Q: The target is the periplasmic divalent cation tolerance protein CutA, from Pseudomonadota.

Target sequence: MAQSMDDYILVMTTCPSEDVGLAIAKRLVSNSLAACVQQGGPVTSVYHWQGKLCEDREYPLFIKTRRALYAEVERAISELHPYELPEIIATPVTEALPGYLNWINDNTQS

Starting minibinder: SPDEEAERRFNRLWKAVYRELMEQLRESTDAAERARLEAAIRELLRFVARVQLAALEDPSVYTQLMQ

A: All structures and binding effects here are computed, and would need experiments to confirm them.

Q: The first round is Q52M, in helix 2. The binder's Gln52 rests against target Ala23 and Leu80 and hydrogen-bonds to the Leu80 backbone. What happens?

A: The substitution is expected to help, and this design becomes the reference. Methionine gives up the hydrogen bond but keeps both neighbours, which probably suit a flexible, nonpolar side chain. Binder Tyr62 also gains a hydrogen bond to target Arg27.

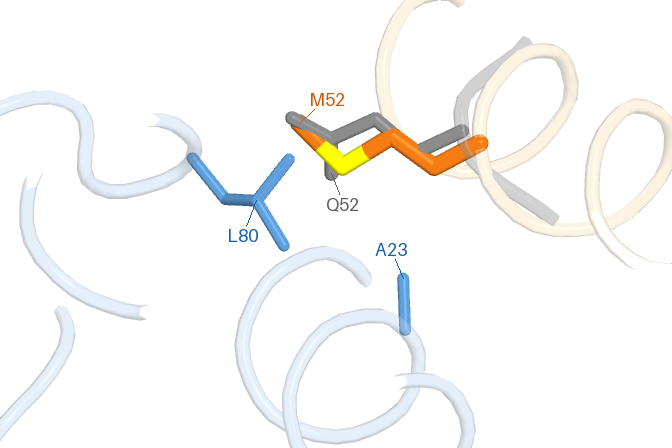
Q52M beside target Ala23 and Leu80, with the old side chain gray, the new one orange and target residues blue. Here and below, any dashes link polar atoms that lie close in one sampled model; the text counts only contacts that most of the models share.

Q: What about E7L in helix 1, where Glu7 forms a salt bridge with target Arg27?

A: It comes out far behind in the prediction. Leu7 lies against target Glu79, and binder Trp14 loses contact with target Leu80. Nonpolar packing apparently cannot replace the charge pair.

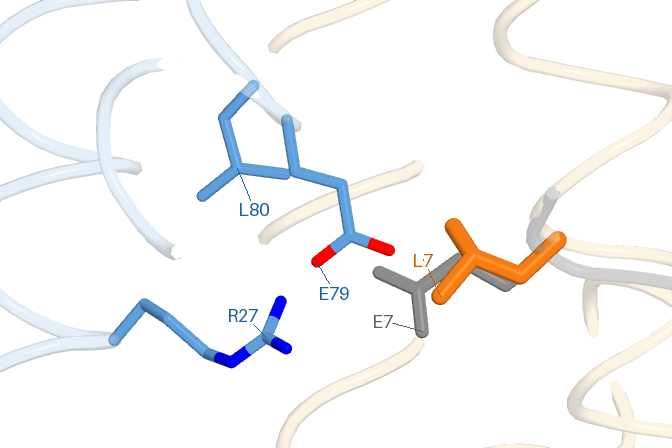
E7L with target Arg27, Glu79 and Leu80.

Q: Next come K15L, Y18F and R26G, all in helix 1. Lys15 hydrogen-bonds to the target backbone at Ser78, Glu79 and His81, Tyr18 meets target Pro82 and Tyr83, and Arg26 has no steady partner.

A: Together they are expected to hurt badly, and the binder cannot be placed reliably. Leucine cannot make lysine's side-chain hydrogen bonds, a plausible cause, though no substitution is isolated.

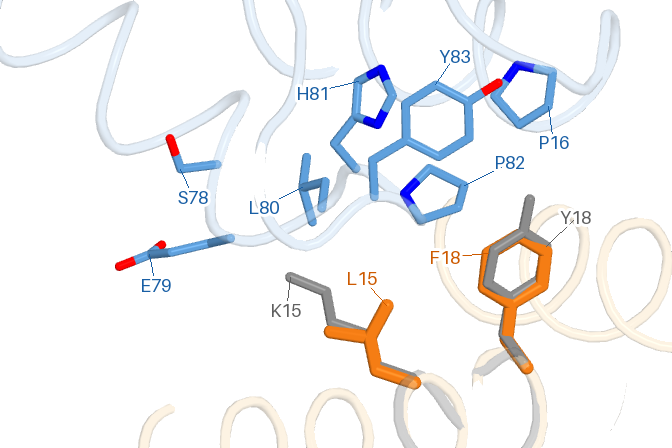
K15L and Y18F laid onto the earlier pose, near target Pro16 and Ser78 through Tyr83.

Q: And E7Q, W14Y and A49I? Glu7 pairs with target Arg27, Trp14 in helix 1 covers target Leu80 and Pro82, and Ala49 in helix 2 sits against target Asp19 and Val20.

A: The prediction puts this far behind, with no dependable binding arrangement. Glutamine removes a charge, and isoleucine may be too bulky for alanine's place.

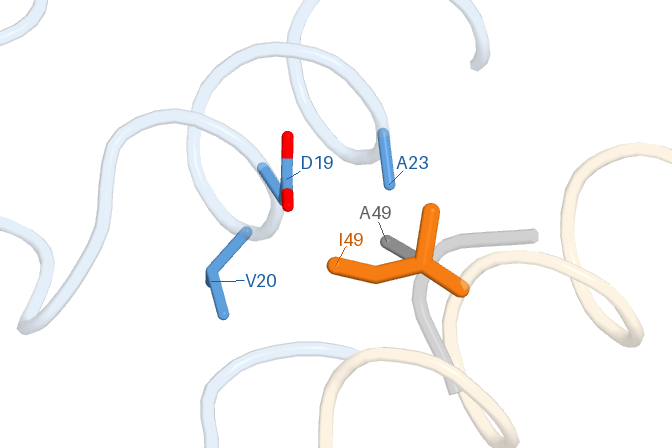
A49I with target Asp19, Val20 and Ala23.

Q: How do Y18G, R46P and L56M fare? Tyr18 lies on target Pro82 and Tyr83. In helix 2, Arg46 grazes target Asp19 and Leu56 leans on target Lys26 and Arg27.

A: They fall far behind, and the binder's position becomes uncertain. Glycine removes the packing ring, while proline probably disrupts helix 2.

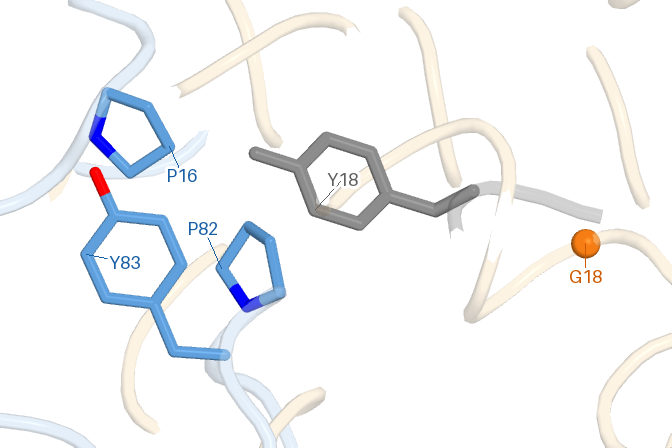
Y18G laid onto the earlier pose, with target Pro16, Pro82 and Tyr83.

Q: Then Y18K, R26K and A49I, changing the ring on target Pro82 and Tyr83, the unpartnered arginine, and the alanine by target Asp19 and Val20?

A: This set is expected to hurt greatly, and no trustworthy complex emerges. Lysine may be a poor stand-in for a flat ring, and isoleucine may crowd the target's helix.

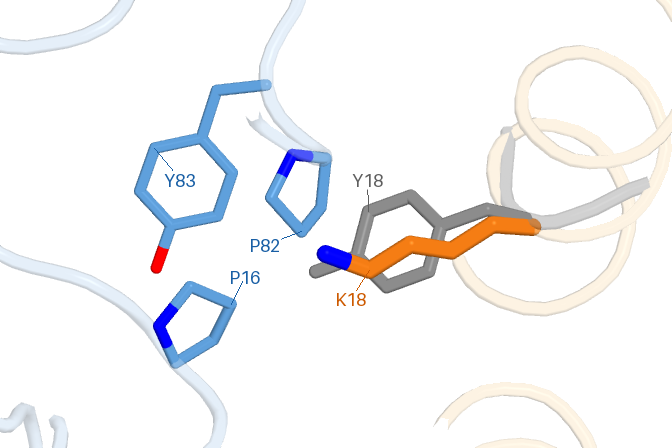
Y18K superimposed on the earlier pose, with target Pro16, Pro82 and Tyr83.

Q: What of R19E, L45I and M52F? Arg19 in helix 1 pairs with target Glu84, Leu45 in helix 2 touches target Ser17, Val20 and Pro82, and Met52 touches target Ala23 and Leu80.

A: The variant comes out far behind. Glu19 puts a negative charge near target Glu84, likely turning attraction into repulsion. Ile45 loses target Ser17, while Phe52 keeps methionine's partners. Binder Asn11 also loses its hydrogen bond to the target backbone.

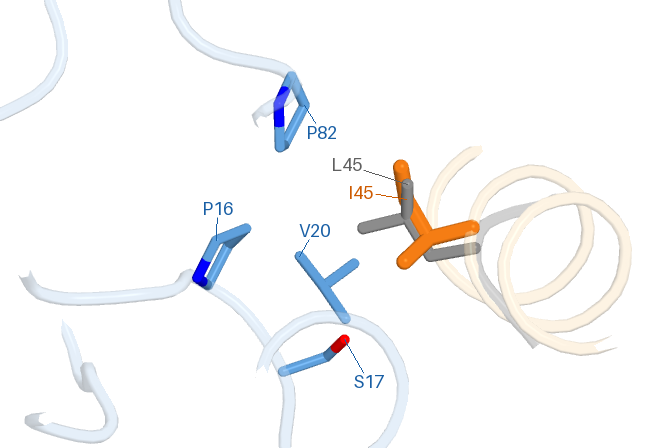
L45I with target Pro16, Ser17, Val20 and Pro82.

Q: Now N11G, R19M and R46G. Asn11 in helix 1 bonds to the backbone of target Glu79, Arg19 pairs with target Glu84, and Arg46 brushes target Asp19.

A: These are expected to hurt considerably. Gly11 has no steady contact, and Met19 only skims target Glu84. Losing the hydrogen bond and salt bridge probably matters, and glycines may loosen both helices.

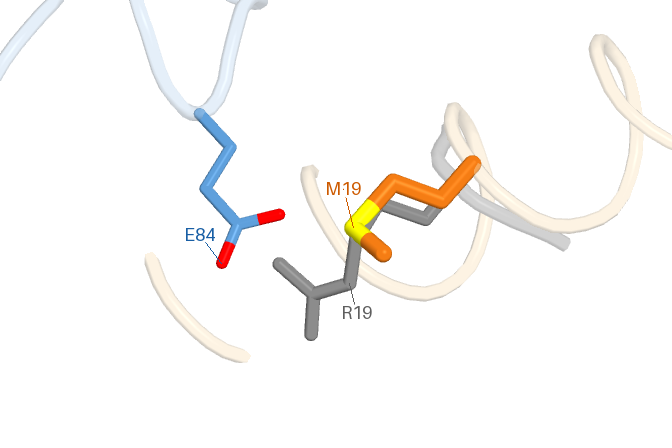
R19M with target Glu84.

Q: What happens with E7Y, N11V and W14F? On the target, Glu7 meets Arg27, Asn11 the Glu79 backbone, and Trp14 both Leu80 and Pro82.

A: They land far behind in the prediction. Tyr7 lies against target Arg27 and Leu80 and hydrogen-bonds to Glu79, but Val11 hardly reaches that glutamate and Phe14 keeps only target Pro82. The new contacts seem not to repay the lost salt bridge and backbone bonding.

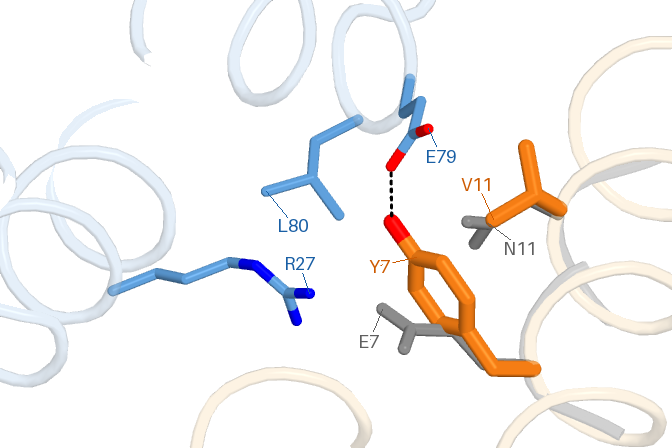
E7Y and N11V with target Arg27, Glu79 and Leu80.

Q: And N11Y, K15N, A49Y and L56W? Asn11 and Lys15 hold the target backbone around Glu79, Ala49 faces target Asp19 and Val20, and Leu56 meets target Lys26 and Arg27.

A: The combination is expected to hurt severely, leaving no credible placement. Three large rings may overfill the interface, and asparagine lacks lysine's reach.

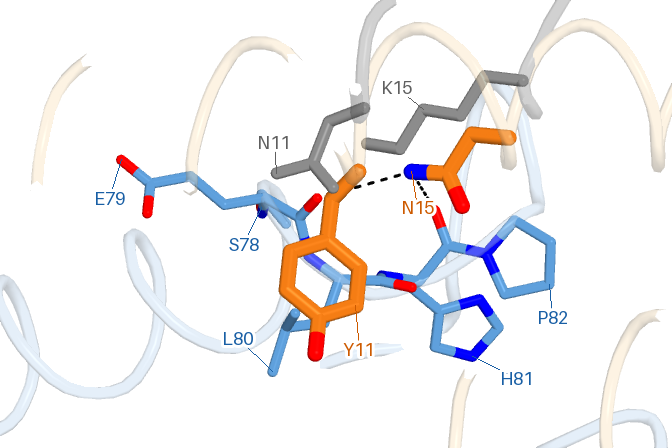
K15N and N11Y with target Ser78 through Pro82.

Q: How about R19K alone, at the salt bridge to target Glu84?

A: It comes out about level, so the reference stays. Lys19 rests against Glu84 and keeps the bridge, suggesting that either positive side chain serves.

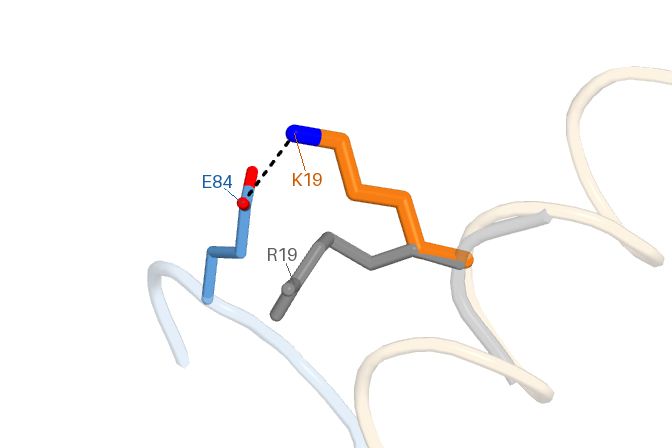
R19K with target Glu84.

Q: Suppose R19K comes with E23D and E27A in helix 1 and V48K in helix 2. Of the old residues, only Arg19 has a steady partner, target Glu84.

A: That comes out ahead, and all four substitutions enter the reference. Lys48 hydrogen-bonds to the backbone of target Leu80, and binder Met52 gains target Ile24. Lys19 now only grazes target Glu84, and binder Lys15 loses some backbone bonding. The new bond from Lys48 may explain the gain, but it is not tested alone.

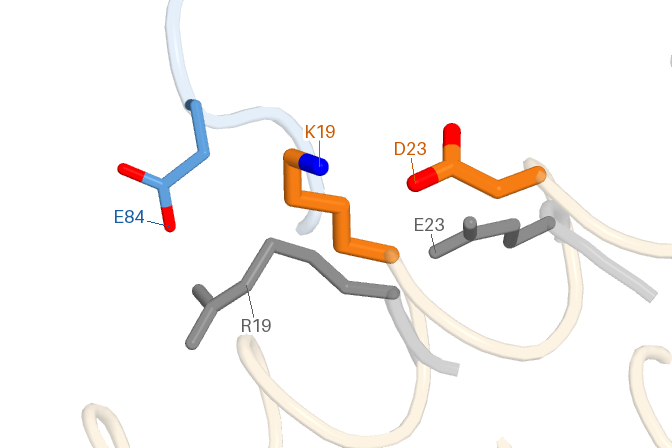
R19K and E23D with target Glu84.

Q: Next are R12Q and M22K in helix 1, with L65V in helix 3. None of the old residues touches the target steadily.

A: They are expected to hurt. Yet Lys22 forms a salt bridge with target Asp56 and binder Lys15 gains bonds to the target backbone, so the contacts do not explain the result.

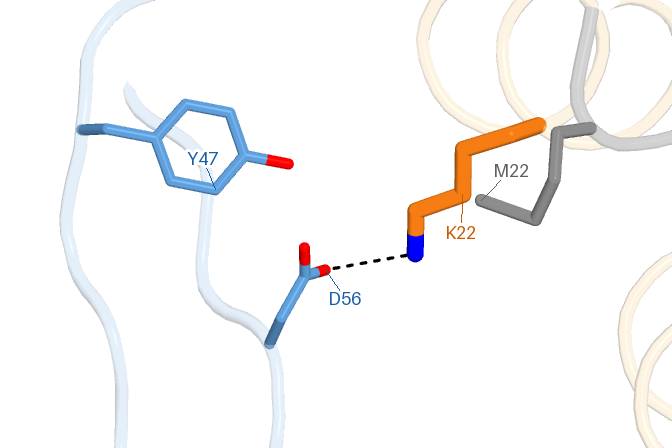
M22K with target Tyr47 and Asp56.

Q: What about N11H, M52W and L56Y? Asn11 bonds to target Glu79, Met52 nestles among target Ala23, Ile24 and Leu80, and Leu56 lies along target Lys26 and Arg27.

A: The design comes out far behind and cannot be positioned with confidence. Rigid rings may fit poorly where methionine and leucine meet the target's helix, though the histidine could also contribute.

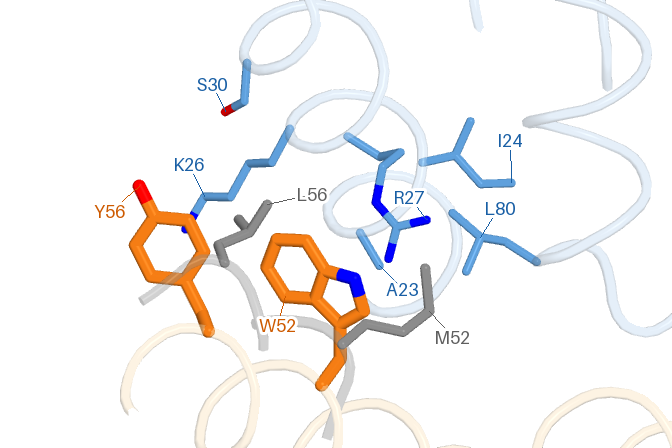
M52W and L56Y with target Ala23, Ile24, Lys26, Arg27, Ser30 and Leu80.

Q: And W14R, R42E and K48V? Trp14 touches target Pro82, Arg42 in helix 2 has no steady partner, and Lys48 bonds to the backbone of target Leu80.

A: The prediction places them behind the reference. Arg14 bonds to the target backbone at Glu79, Leu80 and His81, while Val48 makes no steady contact. That fits a useful role for Lys48 without proving it.

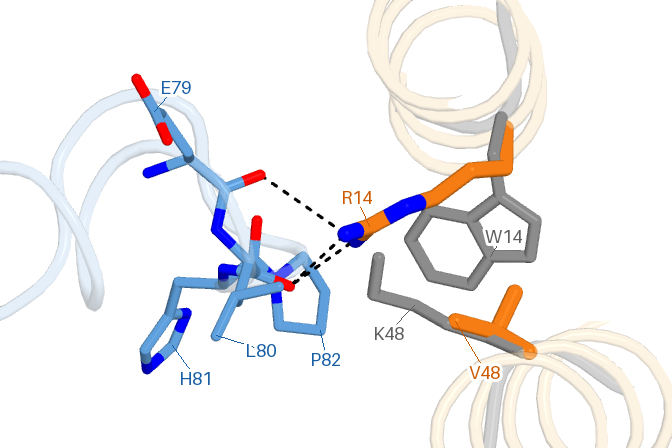
W14R and K48V with target Glu79, Leu80, His81 and Pro82.

Q: Now R8H, K48W and A49Y. Arg8 in helix 1 rests on target Glu79, Lys48 holds the target's Leu80 backbone, and Ala49 meets target Asp19 and Val20.

A: These are expected to hurt a great deal. His8 bonds to target Glu79, Trp48 covers target Val20, Ala23 and Leu80, and Tyr49 reaches along the target helix to Lys26. However, the Lys48 bond disappears, and binder Leu45 and Met52 each lose some packing. The rings may displace a closer fit.

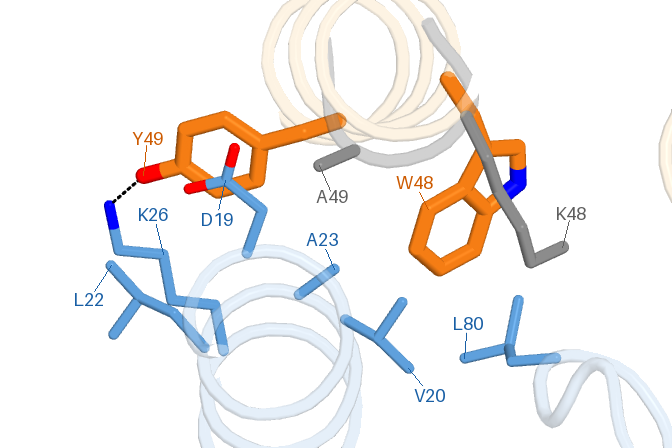
A49Y and K48W with target Asp19, Val20, Leu22, Ala23, Lys26 and Leu80.

Q: How do W14M, A16L and A55G do? Trp14 touches target Pro82, while Ala16 in helix 1 and Ala55 in helix 2 lack steady contacts.

A: They come out ahead and are carried into the reference. Met14 and Gly55 have no steady partners, and Leu16 just brushes target Glu84. Binder Asn11 now packs against target Glu79, and binder Lys15 gains target Pro82 and the His81 backbone. Removing the large ring may let these neighbours settle, though any of the three substitutions could contribute.

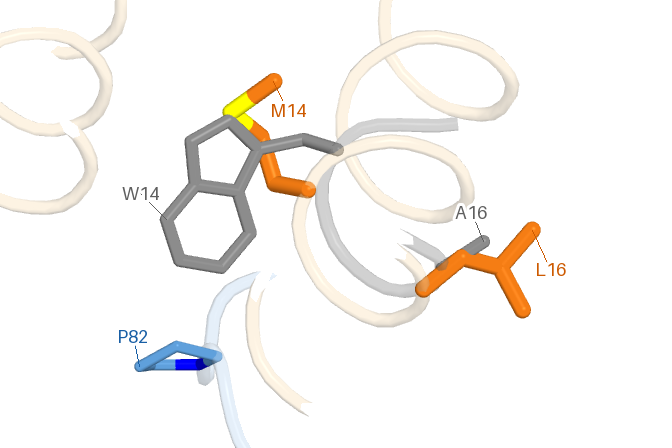
W14M and A16L with target Pro82.

Q: What does R12Q do by itself, given that Arg12 has no steady target contact?

A: It is expected to make little difference, and the reference stands. Gln12 finds no partner either. This hints that M22K or L65V caused the earlier setback, although the reference has since changed.

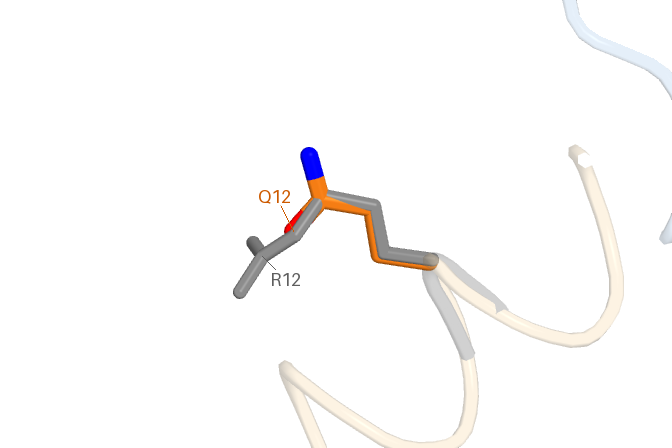
R12Q, with no target residue close enough to draw.

Q: And K15Y, Y18W, R46Y and A49N? Lys15 bonds to the target backbone at Ser78, His81 and Tyr83, and Tyr18 meets target Pro16, Pro82 and Tyr83. Arg46 skims target Asp19, and Ala49 sits on target Asp19 and Val20.

A: This falls far behind in the prediction, without a reliable binding arrangement. Tyrosine probably cannot reproduce lysine's backbone bonds, and larger residues at 18 and 49 may add crowding.

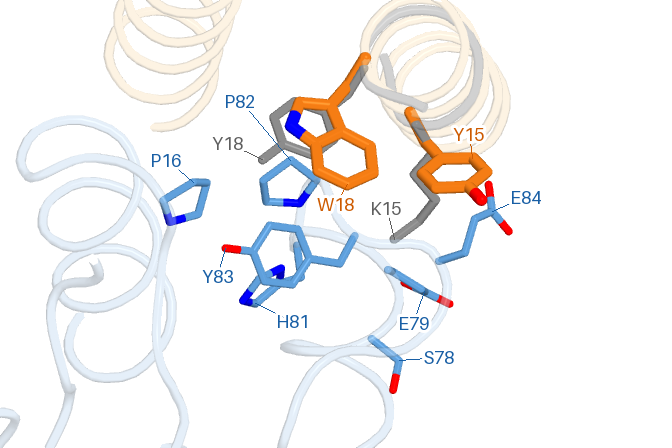
K15Y and Y18W laid onto the earlier pose, with target Pro16, Ser78, Glu79 and His81 through Glu84.

Q: Which design is best overall?

A: The one carrying W14M, A16L, R19K, E23D, E27A, V48K, Q52M and A55G. It comes out far ahead of the start, with a confidently predicted interface.

Final sequence: SPDEEAERRFNRLMKLVYKELMDQLRASTDAAERARLEAAIRELLRFKARVMLAGLEDPSVYTQLMQ

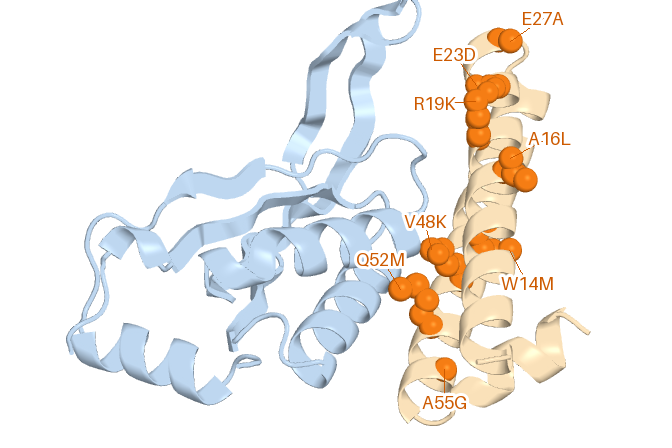
The whole final complex, with the target pale blue, the binder pale orange and side chains that differ from the start as orange spheres.

Q: What does this target want from a binder?

A: The predictions favor hydrogen-bond donors aimed at the target backbone from Ser78 to Tyr83, supplied by binder Asn11, Lys15 and Lys48. They also favor glutamate at binder position 7, opposite target Arg27, and flexible, nonpolar methionine at 52, against target Ala23, Ile24 and Leu80. Those two preferences rest on single substitutions, while most others are inferred from combinations.

Packing comes from the binder's aromatic Tyr18 and aliphatic Leu45 around target Pro16 and Pro82, and from its small Ala49, with Leu53 and Leu56, along the target helix. In the final model, binder Arg26 also reaches target Tyr47, Trp49, Lys52 and Asp56, though its contribution is not isolated.

The predictions argue against a negative charge facing target Glu84, removing the backbone-binding side chains, and putting glycine or proline at contacting helix positions. They also disfavor extra bulk at binder position 49 and rings at 48, 52 or 56, even where a larger residue touches more of the target.